Client: The binder I'm asking about covers a face of the target made of neighbouring strands and the loops beside them. The target is the DUF7738 domain-containing protein from Flavobacteriaceae, and the binder is a 92-residue minibinder.

Target: MGIFDFRDPSKRKKQSTPISVECTATEIFLNNTSISFPTNYTVLKNILGEASRIEPIKNTNNKVYLWDDFGIYCSTANPDKMLMLLLVEDNRYGLGHQPLKNFEGNVSIDGKPMAENIQNVDIDRPYMIRSIIKEQKQVAIAIGWNPGV
Starting binder: MSEEYREEIEDLLDLAFSVYQQIIRYLVLLPPDDPLYKKARRYYKRYVELYKRFKNDPDVDPEELIAELEEVLEKFKRVLRRLIKRQNEENQ

Predicted complex (target, then binder):
Amino acid sequence: MGIFDFRDPSKRKKQSTPISVECTATEIFLNNTSISFPTNYTVLKNILGEASRIEPIKNTNNKVYLWDDFGIYCSTANPDKMLMLLLVEDNRYGLGHQPLKNFEGNVSIDGKPMAENIQNVDIDRPYMIRSIIKEQKQVAIAIGWNPGV
Amino acid sequence: MSEEYREEIEDLLDLAFSVYQQIIRYLVLLPPDDPLYKKARRYYKRYVELYKRFKNDPDVDPEELIAELEEVLEKFKRVLRRLIKRQNEENQ
């Protein structure tokens, strides 16, 4: 075995680039791609790659898509619409779904890194972003659809 | 504010948000001028104001905040029940 195994793609796991979420006054960029909500799996797949798990929701036509290595999940509504993406920073406090790893990507708002205990629930943006707090700790970030006014 | 109050407020915020997540699954199918759409938006605005008060106002009265969050939660539940009932009637 050589020092570097460049000839076997399965052994050279793609280096995990941190997931980047940039929120401006008008847009969310996921890995430098502008996204809007509602979205769909094709859009998210082109940005994040294939979901690691897809789980049906009993008694509905809806599914949960999980990117376990990124700590990200979302569920569908009206079977193919995704209204919200959950970035689960502490999967012990999951909101009904538990990615296998915690989200460790970067989130910025208006050019500044999102700090723990972010208190931005924005009624004035064309999207939603919310910190989910348990035991005085941010355990997840939700980004998604802000129904219009 | 005591740790017991903080935990209770955090639980209420989480529960109200989870009910709102269910509500928006119906709103995506509605025109914005639907009365239930408008109510959901108004109650969500109130939820956001309460959330910001919890996070930003060191002088907030925790018992007052709890009572106001419980009221928003009940309003969310009422909207959701009406949305579910309307959908069930349309599926008959």

What does each side bring to that face?

Consultant: The target offers a nonpolar area around Leu83, Met84 and Ala142, a strand edge from Arg130 to Lys134, and loops carrying Ile123, Trp145 and Pro147. The binder meets them mainly with helices 1 and 2. Structures and outcomes here are all computed by prediction models; none is a laboratory measurement.

Client: The first candidate carries Leu13Trp and Asn56Ser. In the template, Leu13 on helix 1 hydrogen-bonds to the target's Arg130 through its backbone, and Asn56 on helix 2 grazes Gln119. Does the pair raise, lower or preserve binding?

Consultant: It lowers it, by prediction. Trp13 only brushes Arg130, and Ser56 has no lasting contact. Elsewhere, the binder's Leu29 leaves Asn78, and Tyr51 loses its hydrogen bond to the backbone of Ser131. Tryptophan's bulk may be hard to fit at 13, but the paired change leaves that unproven. The template stays as it was.

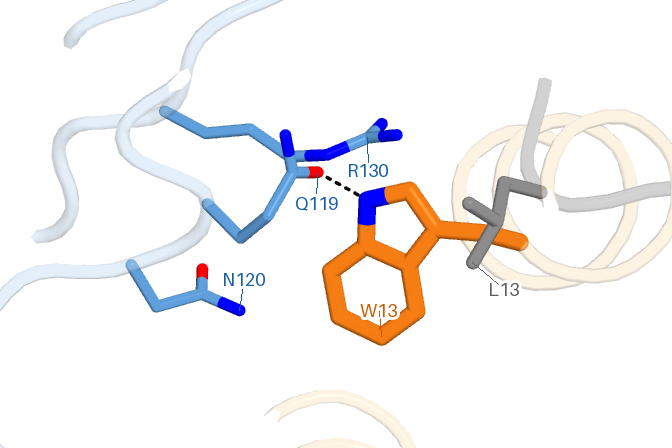
Leu13Trp in close-up, with the old side chain gray, the new one orange, and the target's Gln119, Asn120 and Arg130 blue. These views use one predicted model apiece and draw its polar contacts as dashes; the text goes by what most predictions agree on, which may be fewer bonds.

Client: Next, Pro32Lys with Arg41Trp. Pro32, in a loop, has no steady target contact; Arg41, on helix 2, skims Pro147 and Gly148. A help, a hindrance, or neither?

Consultant: A help, the model predicts. Lys32 hydrogen-bonds to the backbone of Val149, while Trp41 lies against Ile123, Pro147 and Gly148. The binder's Tyr37 also gains Trp145, though Arg25 loses its hydrogen bond to Ser75. A broad aromatic side chain probably suits the nonpolar loop surface better than arginine. Both changes enter the template.

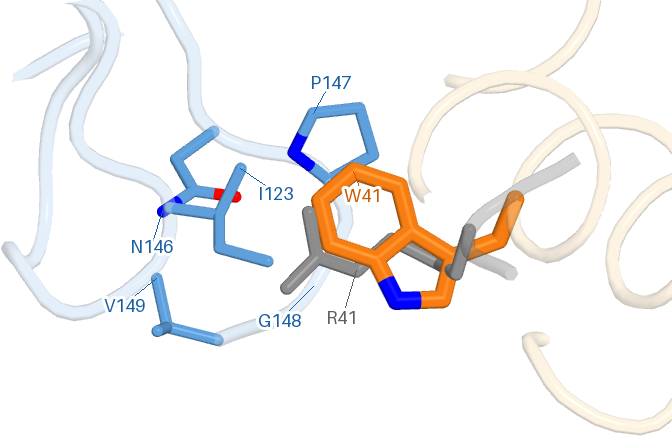
Arg41Trp in close-up, with the target's Ile123, Asn146, Pro147, Gly148 and Val149.

Client: On that template, take Glu10Lys and Asp14Met, both on helix 1. Glu10 lightly touches Ile133, Glu135 and Gln136; Asp14 sits against Lys134 and forms a salt bridge with it. Would binding be unaffected?

Consultant: No, predicted binding would drop, and by a lot. Neither new side chain keeps a steady target contact. Arg6 loses Gln136, and Phe17 loses Met84 and Ala142. Likely, a positive charge at 10 and a nonpolar side chain at 14 suit this polar, lysine-bearing edge poorly. The template is unchanged.

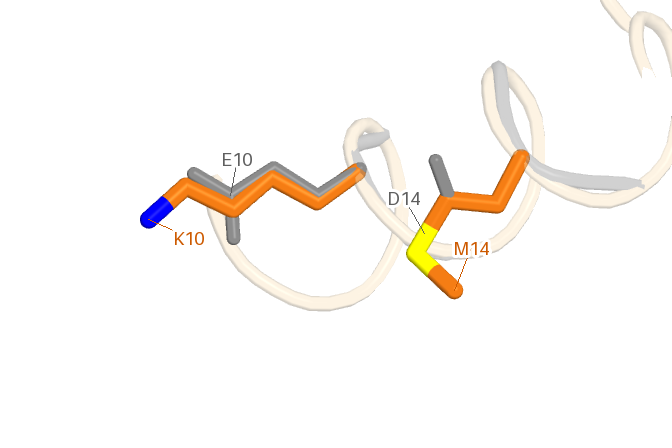
Glu10Lys and Asp14Met in close-up, the old binder laid onto the new pose, with no target residue near enough to be drawn.

Client: Is the Ile24Thr and Trp41Arg candidate worth pursuing? Ile24, on helix 1, meets Leu83 and Trp145. Trp41 covers Ile123, Pro147 and Gly148.

Consultant: No, it is predicted to bind far worse. Thr24 keeps Trp145 but loses Leu83. Arg41 rests on Gly148 and hydrogen-bonds to its backbone, without reaching Ile123 or Pro147. Both positions give up nonpolar contact, a plausible reason for the fall, though their shares can't be separated. Neither change is kept.

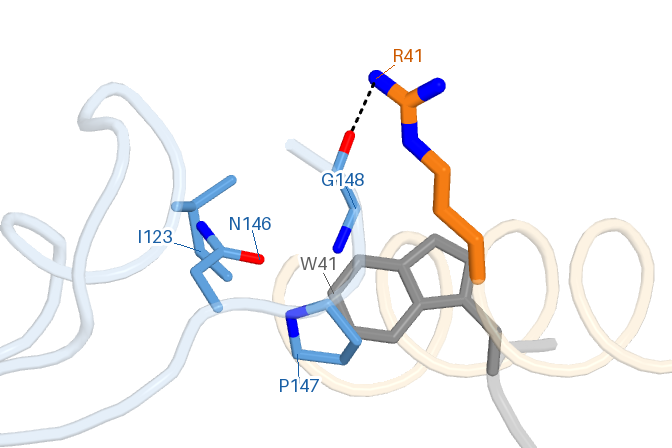
Trp41Arg in close-up, with the target's Ile123, Asn146, Pro147 and Gly148.

Client: Then Leu13Phe and Leu27Trp, on helix 1. Leu13 now barely meets Arg130, and Leu27 rests on Trp145. Affinity-enhancing or affinity-reducing?

Consultant: Expected to be strongly reducing. Phe13 has no steady target contact. Trp27 keeps Trp145 and adds Pro147, yet Tyr37 loses Trp145, and both Trp41 and Lys45 lose Ile123. The added bulk may disturb the neighbouring contacts, but which change is to blame is unclear. The template stands.

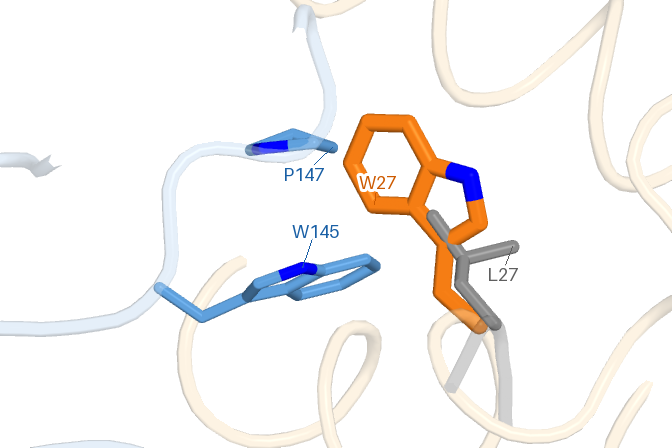
Leu27Trp in close-up, with the target's Trp145 and Pro147.

Client: What does Gln21Glu with Ile24Asn do to binding? Gln21, on helix 1, lies against Met84, and Ile24 against Leu83 and Trp145.

Consultant: It weakens predicted binding severely. Glu21 gains a salt bridge with Arg130, while Asn24 meets Trp145 and Pro147 but not Leu83. Phe17 also loses Ala142, and Tyr44 and Lys45 lose Ile123. Polar asparagine is probably a poor stand-in for isoleucine here, and the new salt bridge doesn't rescue the candidate. Neither change carries over.

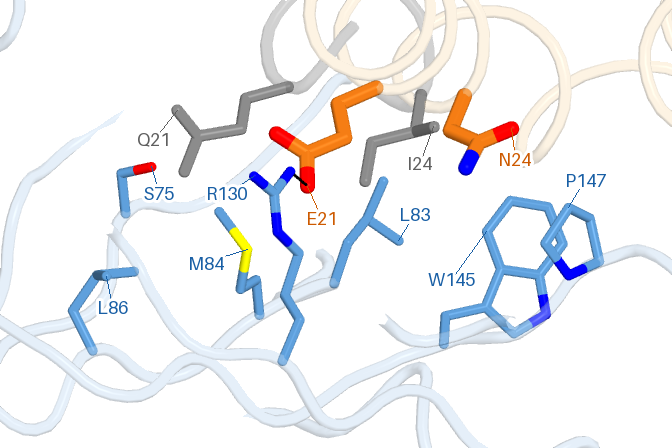
Gln21Glu and Ile24Asn in close-up, with the target's Ser75, Leu83, Met84, Leu86, Arg130, Trp145 and Pro147.

Client: Now Trp41His and Tyr44Leu on helix 2. Trp41 spans Ile123, Pro147 and Gly148; Tyr44 touches Ile123. Does binding rise, fall or hold?

Consultant: It falls far, by prediction. His41 retains only Gly148. Leu44 trades Ile123 for Val121 and Pro147, and Val48 loses Ile123 too. Histidine's smaller, more polar ring probably covers the loops less well, though the change at 44 may contribute. The template keeps Trp41 and Tyr44.

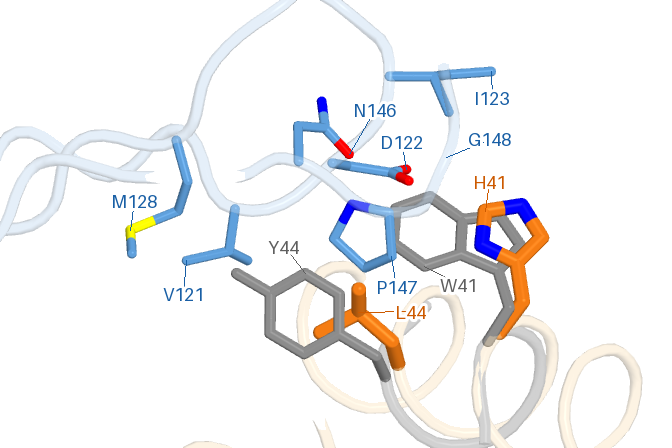
Trp41His and Tyr44Leu in close-up, with the target's Val121, Asp122, Ile123, Met128, Asn146, Pro147 and Gly148.

Client: Your verdict on Asp14Asn with Lys55Asp? Asp14 contacts Lys134 and holds a salt bridge to it; Lys55, on helix 2, rests on Ile118 and Gln119.

Consultant: A help, as modelled. Asn14 swaps the salt bridge for a hydrogen bond to the backbone of Ile133. Asp55 merely grazes Ile118 and Gln119, and Tyr44 loses Ile123. The contacts don't explain the gain clearly; asparagine's polar side chain at least still suits the strand edge. Both changes join the template.

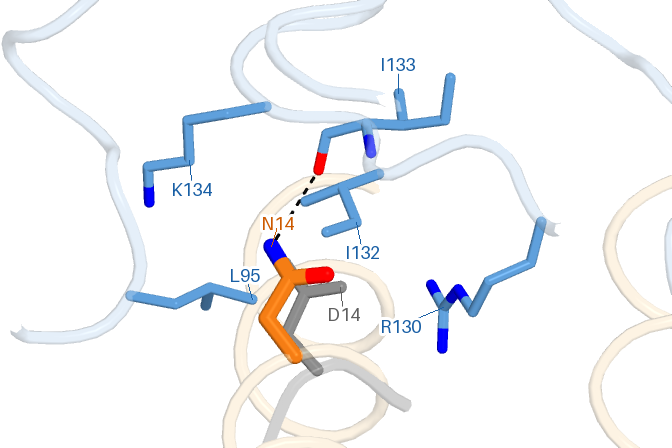
Asp14Asn in close-up, with the target's Leu95, Arg130, Ile132, Ile133 and Lys134.

Client: Would Phe17Asp and Val48Met leave binding unaffected? Phe17, on helix 1, meets Met84, Leu95, Arg130, Ile132 and Ala142. Val48, on helix 2, meets Val121 and Ile123.

Consultant: No, predicted binding would drop sharply. Asp17 contacts only Arg130, with a salt bridge, and Met48 keeps Val121 alone. Lys45 also loses Ile123. A charged side chain probably fits badly where phenylalanine met mostly nonpolar residues; the part played by Met48 is unresolved. The template is untouched.

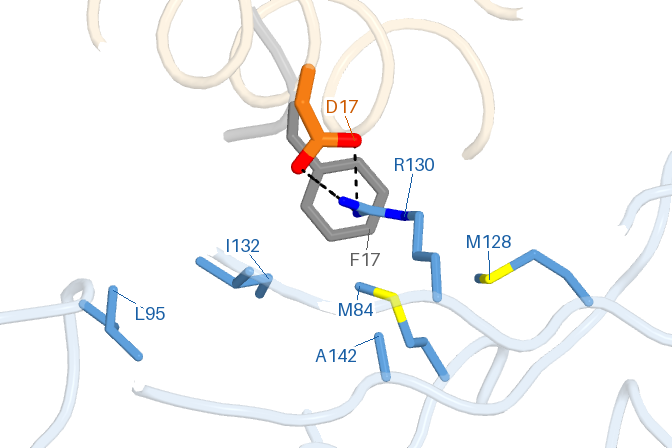
Phe17Asp in close-up, with the target's Met84, Leu95, Met128, Arg130, Ile132 and Ala142.

Client: Is Arg25Pro with Asp55Val worth pursuing? Arg25, on helix 1, hydrogen-bonds to Ser75 and touches Ala77. Asp55 just reaches Ile118 and Gln119.

Consultant: Yes, it is predicted to bind better. Pro25 meets Asn62, Thr76, Ala77 and Leu83, and Val55 rests on Ile118. Glu7 gains a salt bridge with Lys134, Gln21 a hydrogen bond to Tyr73, and Ile24 contact with Met84. Nonpolar side chains probably suit both spots, though the two effects aren't separated. Both are carried forward.

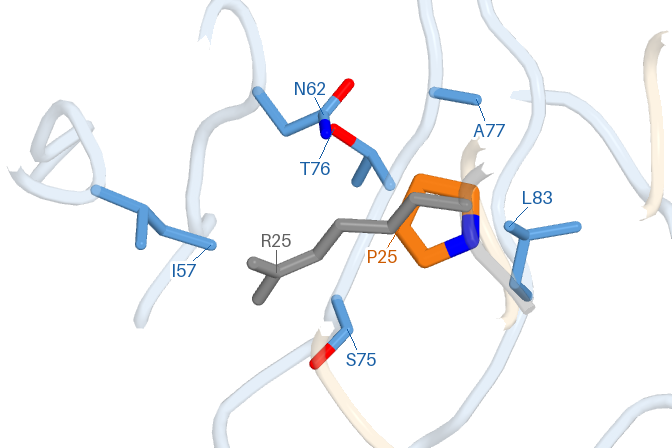
Arg25Pro in close-up, with the target's Ile57, Asn62, Ser75, Thr76, Ala77 and Leu83.

Client: Next, Glu3Leu and Pro25Ala, on helix 1. Glu3 hardly reaches Gln136; Pro25 touches Asn62, Thr76, Ala77 and Leu83. Enhancing or reducing?

Consultant: Expected to be neither. Leu3 still only skims Gln136, Ala25 keeps just Ala77, and Glu7 loses its salt bridge with Lys134. The contacts alone would suggest a loss, so they don't explain the level result. The template retains Glu3 and Pro25.

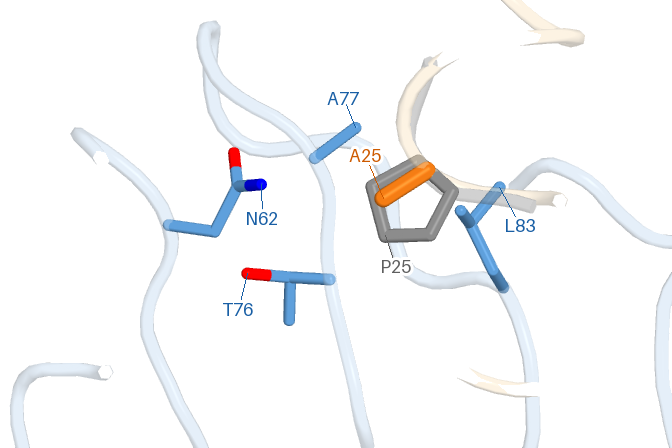
Pro25Ala in close-up, with the target's Asn62, Thr76, Ala77 and Leu83.

Client: What do Asn14Glu and Phe17Ile do? Asn14 touches Leu95 and hydrogen-bonds to the backbone of Ile133. Phe17 meets Met84, Leu95, Met128, Arg130, Ile132 and Ala142.

Consultant: They weaken predicted binding greatly, and the binder shifts on the target. Glu14 now contacts Asn78 and Lys81, with a salt bridge to the lysine, while Ile17 reaches only Ala77. Isoleucine, smaller and without an aromatic ring, may not replace phenylalanine, but Glu14 could share the blame. The template doesn't change.

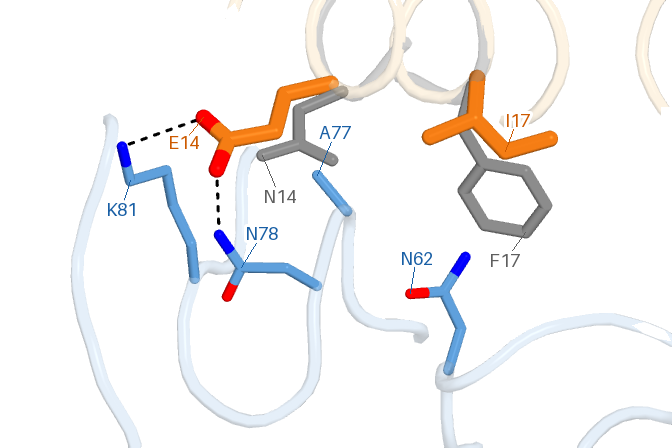
Asn14Glu and Phe17Ile in close-up, the old binder laid onto the new pose, with the target's Asn62, Ala77, Asn78 and Lys81.

Client: Consider Glu10Ile and Ile84Leu. Glu10 rests on Ile133 and Lys134 and hydrogen-bonds to the backbone of Glu135 and Gln136. Ile84, on helix 3, grazes Asn59. Which way does binding go?

Consultant: Well down, by prediction. Ile10 still touches Ile133 and Lys134, but its side chain cannot hydrogen-bond, which is the likelier source of the loss. Leu84 has no steady contact. Gln21 loses Tyr73, and Tyr51 loses Ile133. Neither change is adopted.

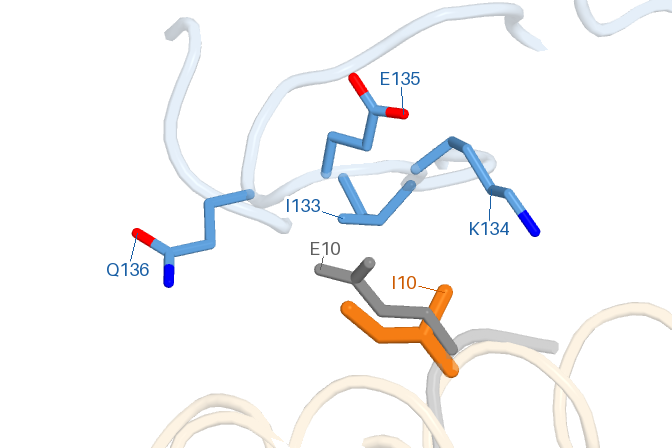
Glu10Ile in close-up, with the target's Ile133, Lys134, Glu135 and Gln136.

Client: Glu3Asp with Leu29Met: help, hindrance or neither? Glu3 brushes Gln136, and Leu29, on helix 1, lies against Lys81.

Consultant: Neither, really, according to the model. Asp3 still brushes Gln136 and Met29 still lies against Lys81. Each swap preserves the side chain's broad character, charged at 3 and nonpolar at 29, which probably explains the small effect. The template remains the same.

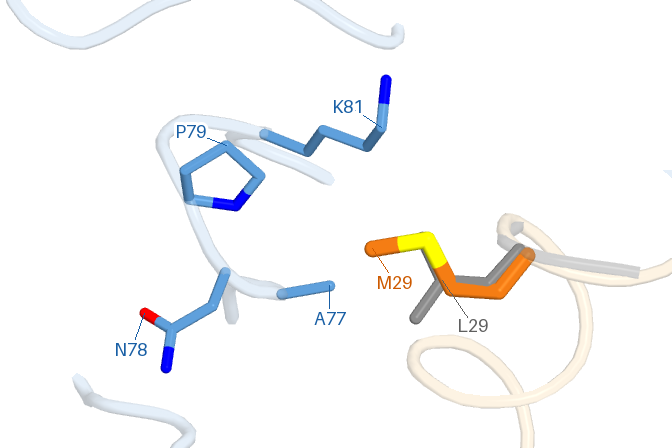
Leu29Met in close-up, with the target's Ala77, Asn78, Pro79 and Lys81.

Client: And Phe17His with Leu27Glu? Phe17 has the same broad set of contacts as before, and Leu27 meets Trp145 and Pro147. Is binding unaffected?

Consultant: No, predicted binding would drop steeply, and the binder settles in a different pose. His17 contacts and hydrogen-bonds to Asn62 instead, and Glu27 has no steady target contact. Putting more polar side chains at two nonpolar contact points is the probable reason, without showing which matters more. The template holds.

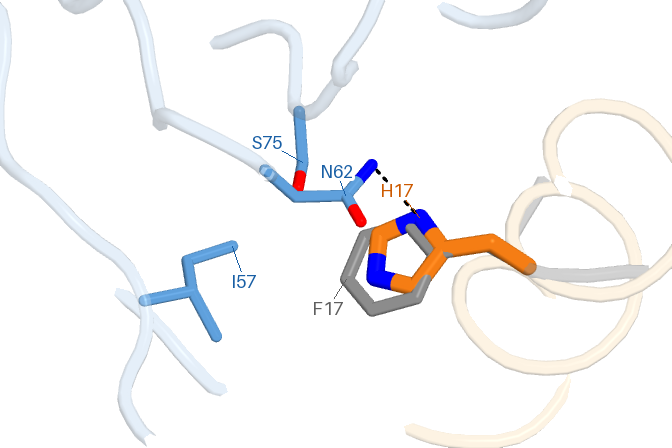
Phe17His in close-up, the old binder laid onto the new pose, with the target's Ile57, Asn62 and Ser75.

Client: Which design finishes best overall?

Consultant: The template with Asp14Asn, Arg25Pro, Pro32Lys, Arg41Trp and Lys55Val, the last reached by way of aspartate. It is predicted to be far better than the start.

Final binder: MSEEYREEIEDLLNLAFSVYQQIIPYLVLLPKDDPLYKKAWRYYKRYVELYKRFVNDPDVDPEELIAELEEVLEKFKRVLRRLIKRQNEENQ

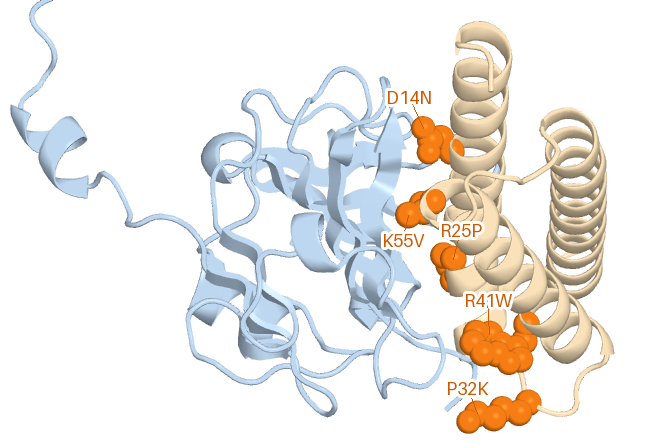
The whole final complex, with the target pale blue, the binder pale orange, and side chains that differ from the start shown as orange spheres.

Client: So what does this target want from a binder?

Consultant: The predictions favor a nonpolar core on helix 1. Keep Phe17 over Met84, Leu95, Ile132 and Ala142: aspartate, isoleucine and histidine there all appear in much weaker candidates. Keep Ile24 against Leu83 and Trp145, where threonine and asparagine fare badly. Leu27 also looks worth keeping. On helix 2, a broad aromatic at 41 suits Ile123, Pro147 and Gly148; arginine and histidine cover less.

The strand edge near Lys134 calls for polar care. Glu10 can hydrogen-bond there, and both lysine and isoleucine accompany large losses. Asn14 is favored, while methionine and glutamate appear in failed pairs. At 25, a small nonpolar side chain works, with proline and alanine about equal. Val55 suits Ile118, and Lys32 may help by reaching Val149.

Avoid large aromatics at 13, and don't count on a new salt bridge to repay lost nonpolar contact. Positions 3 and 29 tolerate similar side chains. Since every candidate paired two changes, these are leanings about single positions, not proofs.